User: I have a bacterial DUF4314 domain-containing protein as the target and a 79-residue minibinder against it.

Target sequence: MNEWERLHQQAKRYQTEYPPGTRIMLLSTGRDPNPVEDQTRGTVKVVDDIGTLHCSFDNGRSLGVVPGEDSFRKLTEEELAEEQESGMTEDQGPVMGM

Starting binder: QTLDDFFDFVVEFKREDPSRKLFFLNTGDDSATAAFYDNGRLYLIKYSSDTGKITISPDETLSDDDEFDEWFRRNPRRR

Structure prediction before any mutation:
């Protein structure tokens, strides 16, 4: 089995598990000259045919996450629920409606 | 067009013909390059925020899967 075939077999699993829109947390970037900070949350845009997860991170960064090189996980259901709640503007206070 | 539009395009491009070998050569905050290989021909799909354009161009003719495999080994994954 050549290198393309090995990577592509692995990629099929990640393509199924991480469809576009999947929320993840980056736990560490391996050896990267311009790393994304640990524990940054992001959204999977696409998993390519060699298994790289191309993500847009909430800090504005974009990075290809490589399984086996980088550490990451999906957000839990609790974390997803907390994101929906923290998106509310209750701490913004009422506007002075004079 | 934006970088998000680029990824949407790439997703749709793969959906049109799932037999295409599609992978990214470079991705960054303001630009990206994907490649796809189809029937002995390598193409590049590029985006840059400077132009806001998505372009597709032929890159090389690789006459068979052995030539593609050799090319792929020489052009390691980028992120």
């Amino acid at each position: 089995m050549n290198e393309w075939e090995r990577l592509h077999q692995q990629a099929k699993r990640y393509q199924t598990e991480y469809p576009p829109g999947t929320r993840i947390m980056l736990l560490s970037t391996g050896r990267d000259p311009n790393p994304v900070e640990d524990q940054t949350r992001g959204t999977v845009k696409v998993v390519d045919d060699i298994g790289t997860l191309h993500c847009s991170f909430d800090n504005g960064r974009s990075l290809g996450v490589v399984p086996g090189e980088d550490s990451f996980r999906k957000l839990t259901e609790e974390e997803l629920a907390e994101e929906q709640e923290s998106g509310m503007t209750e701490d913004q206070g009422p506007v002075m409606g004079m | 067009q934006t970088l998000d539009d680029f990824f949407d395009f790439v997703v749709e491009f793969k959906r049109e013909d799932p037999s295409r070998k599609l992978f990214f050569l470079n991705t960054g905050d303001d630009s990206a390059t994907a490649a796809f290989y189809d029937n002995g021909r390598l193409y590049l799909i590029k985006y840059s925020s400077d132009t806001g354009k998505i372009t597709i161009s032929p890159d090389e003719t690789l006459s068979d899967d052995d030539e593609f495999d050799e090319w792929f080994r020489r052009n390691p994954r980028r992120r």

Where do they meet?

Advisor: The binder's first strand lies against target Val46, Asp48, Asp49 and Ile50. Its first helix covers target Lys45 and His54, and its second meets the helix bearing target Trp4 and Leu7. Binder loops reach target Arg61, Asp32 and Asp70. All structures and binding effects here come from computation, and none is measured in a laboratory.

User: Each round makes swaps in the binder's parent sequence, the best design so far. What happens with lysine 21 to glycine, leucine 22 to serine and aspartate 69 to tyrosine?

Advisor: Together they are predicted to weaken binding. Gly21 loses lysine's packing against target Trp4, which Tyr69 now touches instead of target Asn2. Hydrogen bonding to target Asp49 shifts from position 22 to binder Phe23, which leaves target Trp4 and Ile50. Glycine may loosen the strand, but no swap is isolated.

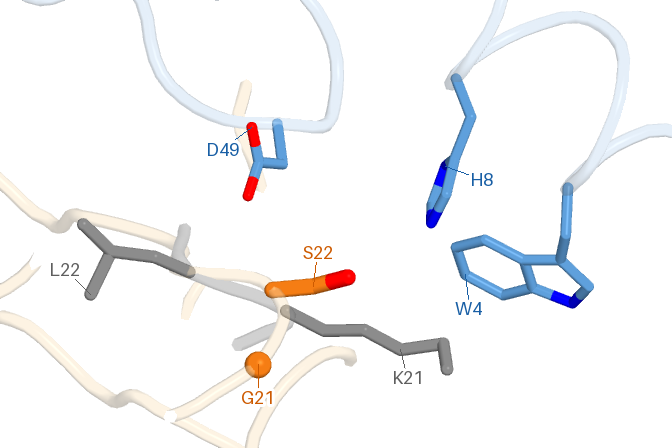
Leucine 22 to serine and lysine 21 to glycine near target Trp4, His8 and Asp49, with old side chains gray, new ones orange and target residues blue. Here and below, any dashes link polar atoms that lie close in one sampled model; some don't hold up in repeat predictions, and the text doesn't count them.

User: And lysine 21 to isoleucine, aspartate 29 to tyrosine and arginine 79 to tryptophan?

Advisor: Computed binding drops sharply, and the binder finds no reliable placement. In the parent, Lys21 rests on target Trp4, Asp29 pairs with target Arg61, and Arg79 with target Asp32 and Asp70. Removing those complementary charges is a plausible cause.

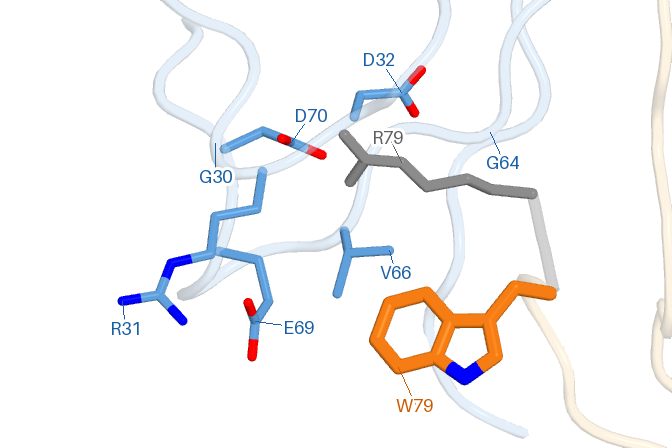
Arginine 79 to tryptophan, overlaid on the parent's pose, near target Asp32, Gly64 and Asp70.

User: What about serine 63 to lysine?

Advisor: Predicted binding is improved, making this the parent sequence. Neither loop residue holds a steady target contact, and binder Arg77 actually loses hydrogen bonds to target Ile50 and Thr52, so the contacts don't explain the gain.

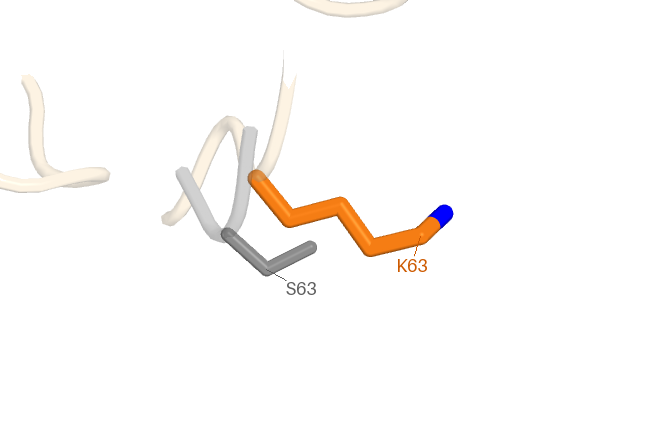
Serine 63 to lysine, with no target residue close enough to draw.

User: Leucine 22 to tryptophan, phenylalanine 23 to glutamate and aspartate 29 to glutamate?

Advisor: The modelled interface deteriorates greatly. Trp22 adds packing on target Val46, Asp48 and Asp49, but Glu23 loses target Trp4 and Asp48. Glu29 keeps the salt bridge to target Arg61 without the hydrogen bond to target Ser62's backbone. A carboxylate at 23, beside an acidic stretch and hydrophobic Ile50, is one likely liability.

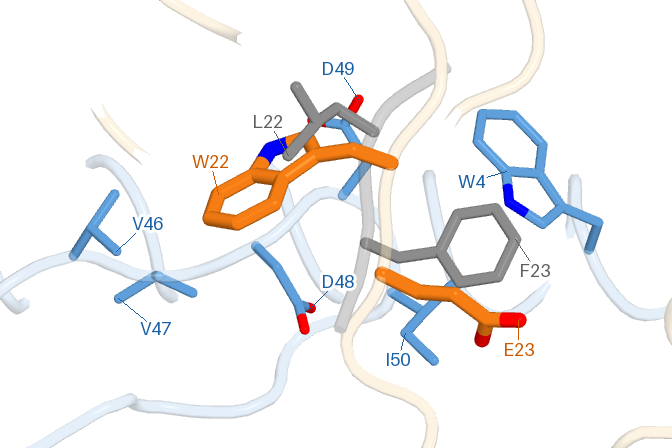
Leucine 22 to tryptophan and phenylalanine 23 to glutamate near target Trp4 and Val46 through Ile50.

User: How about lysine 14 to histidine, aspartate 29 to asparagine and arginine 79 to serine?

Advisor: This set is predicted to be deleterious. His14 trades a salt bridge with target Asp49 for a hydrogen bond, while Asn29 and Ser79 lose steady contact altogether. Binder Arg78 picks up target Gly64 and Asp70, apparently too little to offset the lost charge pairs.

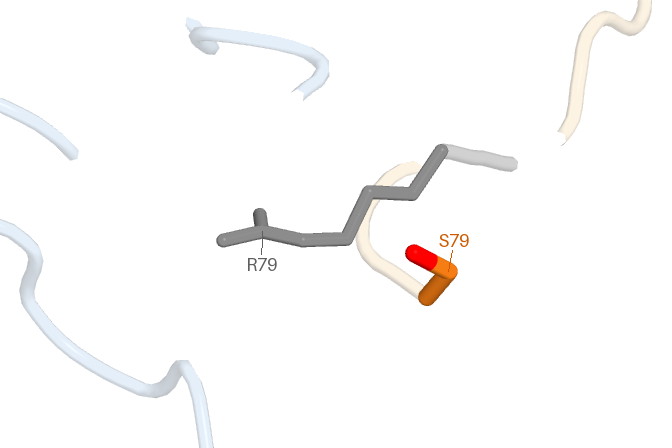
Arginine 79 to serine, with the old binder overlaid on the new pose and no target residue near enough to show.

User: And leucine 22 to methionine alone?

Advisor: Computed binding goes up, and Met22 is carried forward. It keeps the strand's hydrogen bonds to target Asp49 and adds packing on target Val46 and Asp48, perhaps because an unbranched, flexible chain fits there. Binder Arg77 also regains its hydrogen bonds, though binder Phe23 and Phe24 each lose a contact with target Asp48.

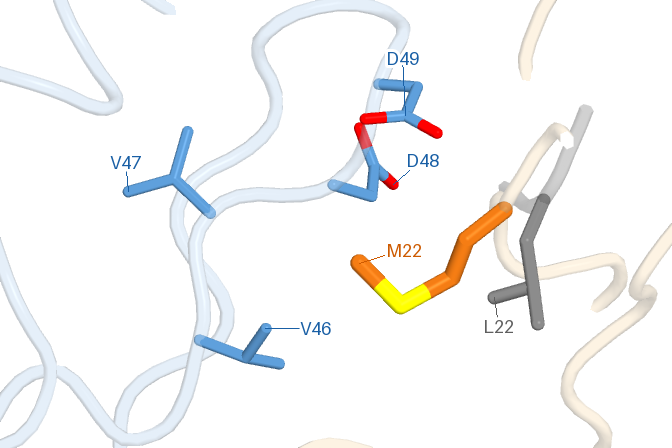
Leucine 22 to methionine beside target Val46, Val47, Asp48 and Asp49.

User: What does aspartate 66 to lysine do?

Advisor: Predicted binding is essentially unchanged, so the parent sequence stays. Neither side chain steadily touches the target, which may be why the charge reversal is tolerated.

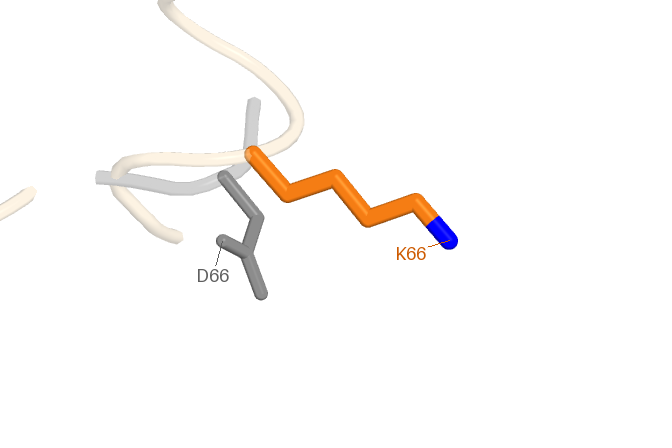
Aspartate 66 to lysine, with no target residue within drawing range.

User: Phenylalanine 23 to leucine, threonine 27 to asparagine and aspartate 69 to tyrosine?

Advisor: The trio is predicted to strengthen binding and becomes the parent sequence. Asp69 only hydrogen-bonds to target Asn2, whereas Tyr69 lies across target Glu3, Trp4, Leu7 and Ile50 and hydrogen-bonds to Glu3. Leu23 keeps target Ile50 and exchanges Trp4 for Asp49, while binder Phe68 and Phe72 also leave Trp4. Where threonine only grazes the target, Asn27 hydrogen-bonds to its His54 and Ser62 and touches Leu63. Credit can't be divided, and Tyr69 also appears in the weaker first round, so context may matter.

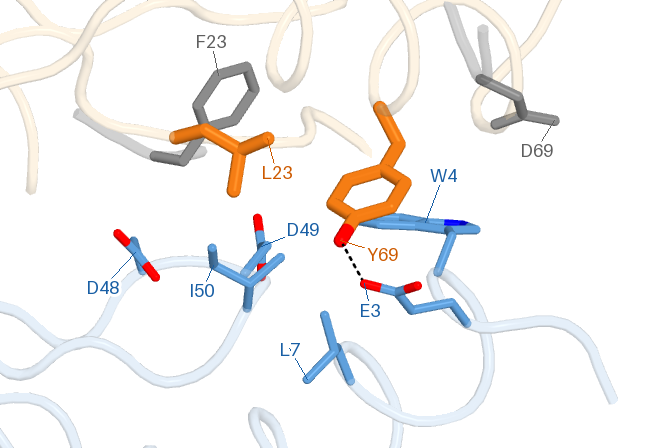
Aspartate 69 to tyrosine and phenylalanine 23 to leucine near target Glu3, Trp4, Leu7 and Ile50, with the old binder overlaid on the new pose.

User: What about phenylalanine 24 to tyrosine?

Advisor: Predicted binding is greatly reduced. Phe24 sits against target Val46, Asp48 and His54. Tyrosine keeps Val46 and His54 but trades the Asp48 packing for a backbone hydrogen bond, and contacts around target Trp4 rearrange. The added hydroxyl may be hard to accommodate or costly to bury.

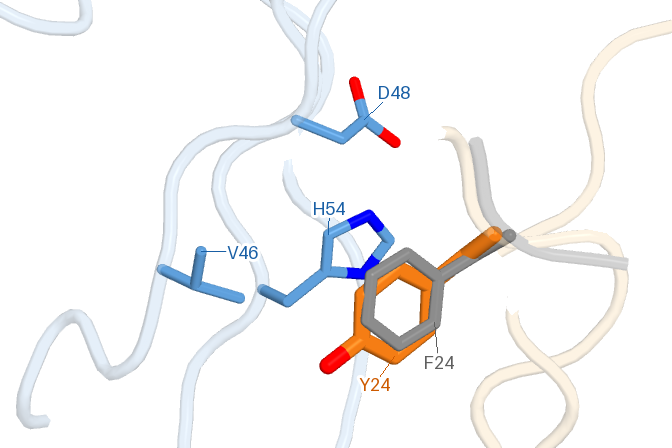
Phenylalanine 24 to tyrosine among target Val46, Asp48 and His54.

User: Valine 10 to phenylalanine, methionine 22 to tyrosine and arginine 79 to tyrosine?

Advisor: These are predicted to be strongly deleterious. Phe10, like valine, only brushes target Val46, and Tyr22 adds a hydrogen bond to target Val47's backbone. Tyr79, however, gives up all of arginine's contacts, including both salt bridges. That loss is suspect, though the other new rings could contribute.

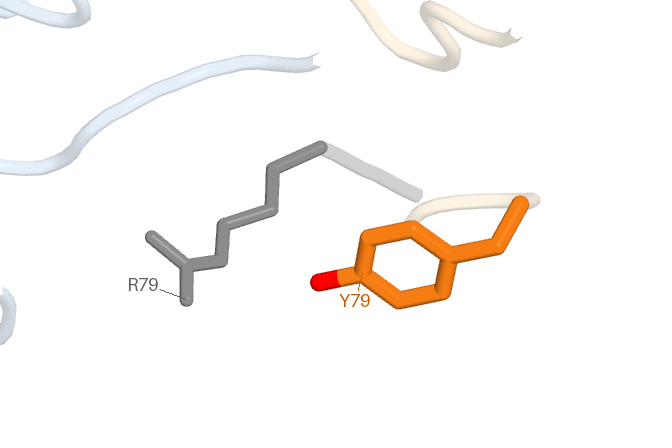
Arginine 79 to tyrosine, with the old binder overlaid on the new pose and no target residue close enough to appear.

User: And aspartate 4 to glutamine?

Advisor: The swap is predicted to be neutral and isn't kept. The salt bridge to target Lys45 becomes a hydrogen bond plus packing, suggesting that an uncharged polar partner suffices.

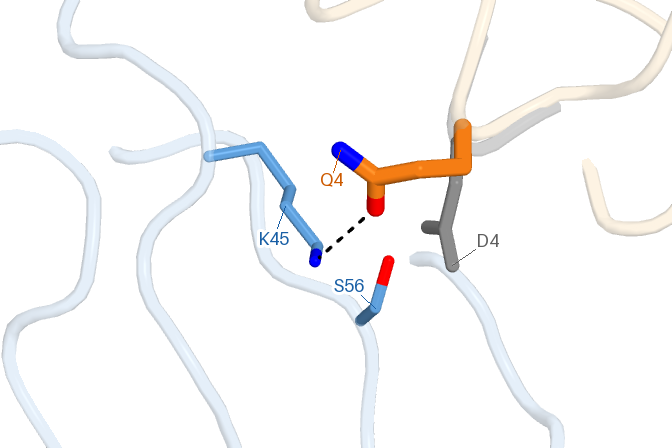
Aspartate 4 to glutamine near target Lys45 and Ser56.

User: Arginine 20 to histidine?

Advisor: Computed binding goes down. Both loop residues only skim target Asp49, so direct contacts explain little. Elsewhere, binder Phe7 and Met22 lose target Val46, and binder Lys21 loses target His8, hinting at an indirect effect.

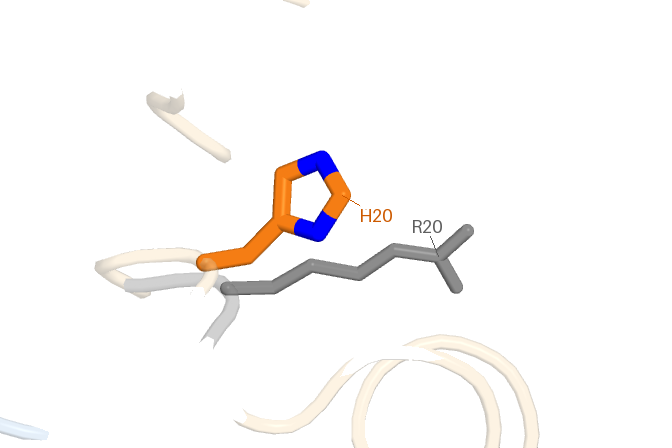
Arginine 20 to histidine, with no target residue near enough to draw.

User: What happens with phenylalanine 7 to arginine?

Advisor: The modelled interface deteriorates. From the first helix, Phe7 covers target Lys45, Val46 and His54. Arginine keeps only Lys45 and adds a hydrogen bond to target Ser62, which binder Asn27 lets go. That seems poor compensation for the ring's coverage.

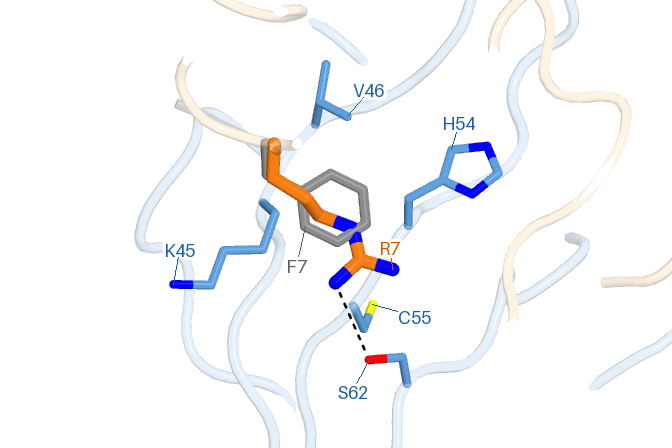
Phenylalanine 7 to arginine near target Lys45, Val46, His54 and Ser62.

User: And phenylalanine 7 to leucine?

Advisor: Leucine is also predicted to weaken binding. It too touches only target Lys45, and binder Asp4 loses its salt bridge there. Since both replacements lose target Val46 and His54, the broad ring probably matters beyond simple hydrophobicity.

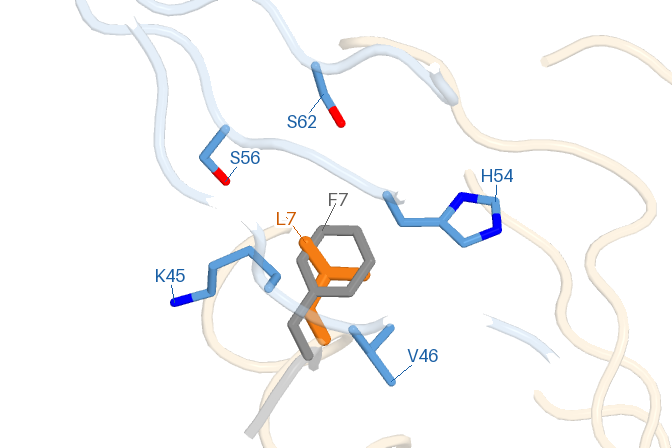
Phenylalanine 7 to leucine near target Lys45, Val46 and His54.

User: How does valine 11 to leucine fare?

Advisor: Predicted binding is about the same, and valine stays. Leucine keeps target Pro20 but loses target Val46, so this helix position appears to have some latitude.

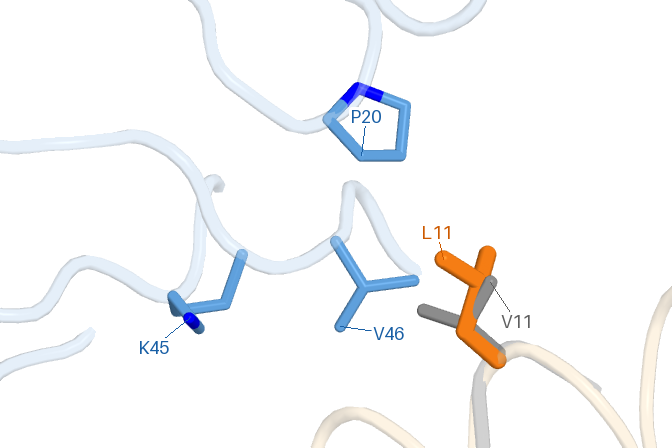
Valine 11 to leucine near target Pro20, Lys45 and Val46.

User: Asparagine 27 to serine?

Advisor: Predicted binding is reduced. Serine still hydrogen-bonds to target His54 but no longer reaches target Ser62 or Leu63. The longer amide, able to donate and accept through separate groups, seems better at spanning the two target strands.

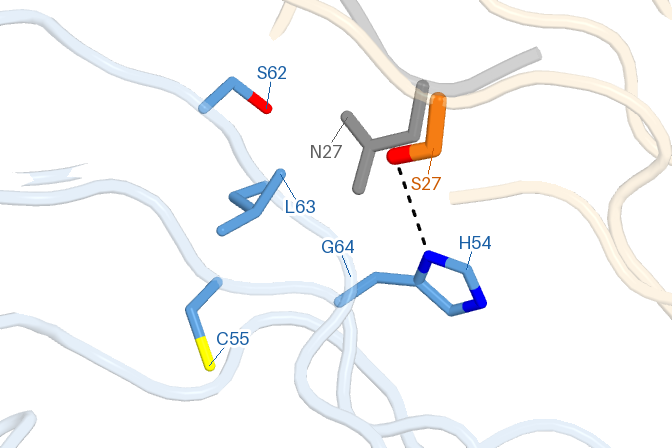
Asparagine 27 to serine near target His54, Ser62 and Leu63.

User: What about arginine 79 to phenylalanine?

Advisor: Computed binding falls. The ring merely rests on target Gly64, losing the hydrogen bonds to it and the salt bridges to target Asp32 and Asp70. This lone swap supports a preference for positive charge, consistent with the weaker designs carrying tryptophan, serine or tyrosine here.

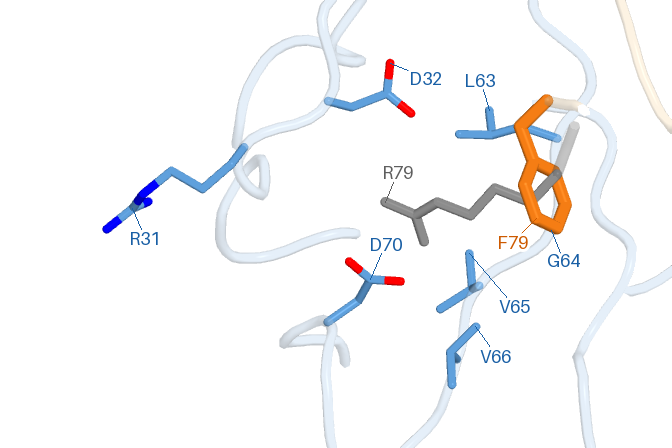
Arginine 79 to phenylalanine near target Asp32, Gly64 and Asp70.

User: And tyrosine 69 to phenylalanine?

Advisor: It is predicted to be neutral, so tyrosine remains. Phenylalanine keeps the packing on target Glu3, Trp4, Leu7 and Ile50 without the hydrogen bond to Glu3, suggesting that the hydroxyl adds little.

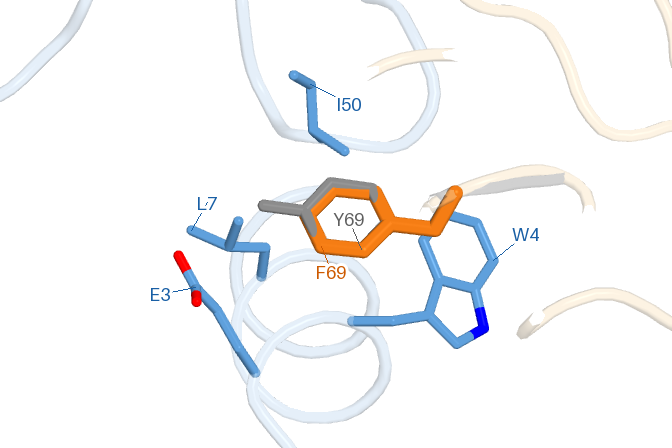
Tyrosine 69 to phenylalanine against target Glu3, Trp4, Leu7 and Ile50.

User: Which design comes out best overall?

Advisor: The one from round eight, carrying Met22, Leu23, Asn27, Lys63 and Tyr69. Its interface is confidently modelled, and its predicted binding is far better than the starting binder's.

Final binder: QTLDDFFDFVVEFKREDPSRKMLFLNNGDDSATAAFYDNGRLYLIKYSSDTGKITISPDETLKDDDEFYEWFRRNPRRR

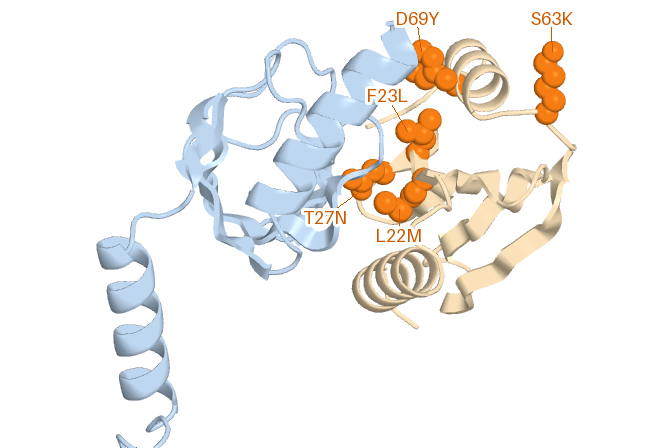
The whole final complex, with the target pale blue, the binder pale orange and side chains that differ from the start as orange spheres.

User: So what does this target want from a binder?

Advisor: The predictions favor phenylalanines at binder positions 7 and 24, covering target Val46 and His54, with flexible Met22 alongside and its backbone bonded to target Asp49. They favor Asn27 bridging target His54 and Ser62, and Arg79 between target Asp32 and Asp70. The best design also places an aromatic ring at 69 over target Trp4, Leu7 and Ile50, Leu23 against Ile50, Lys14 by target Asp49 and Asp29 by target Arg61, though these rest on grouped swaps. Arg20 and Lys63 are preferred for reasons the contacts leave unclear, while positions 4, 11 and 66 tolerate the alternatives tried.

They disfavor a hydroxyl on the ring at 24, losing the ring at 7, shortening 27 to serine and removing the charge at 79. Bulky aromatics at 22 and glutamate at 23 appear only in much weaker combinations, so they call for caution.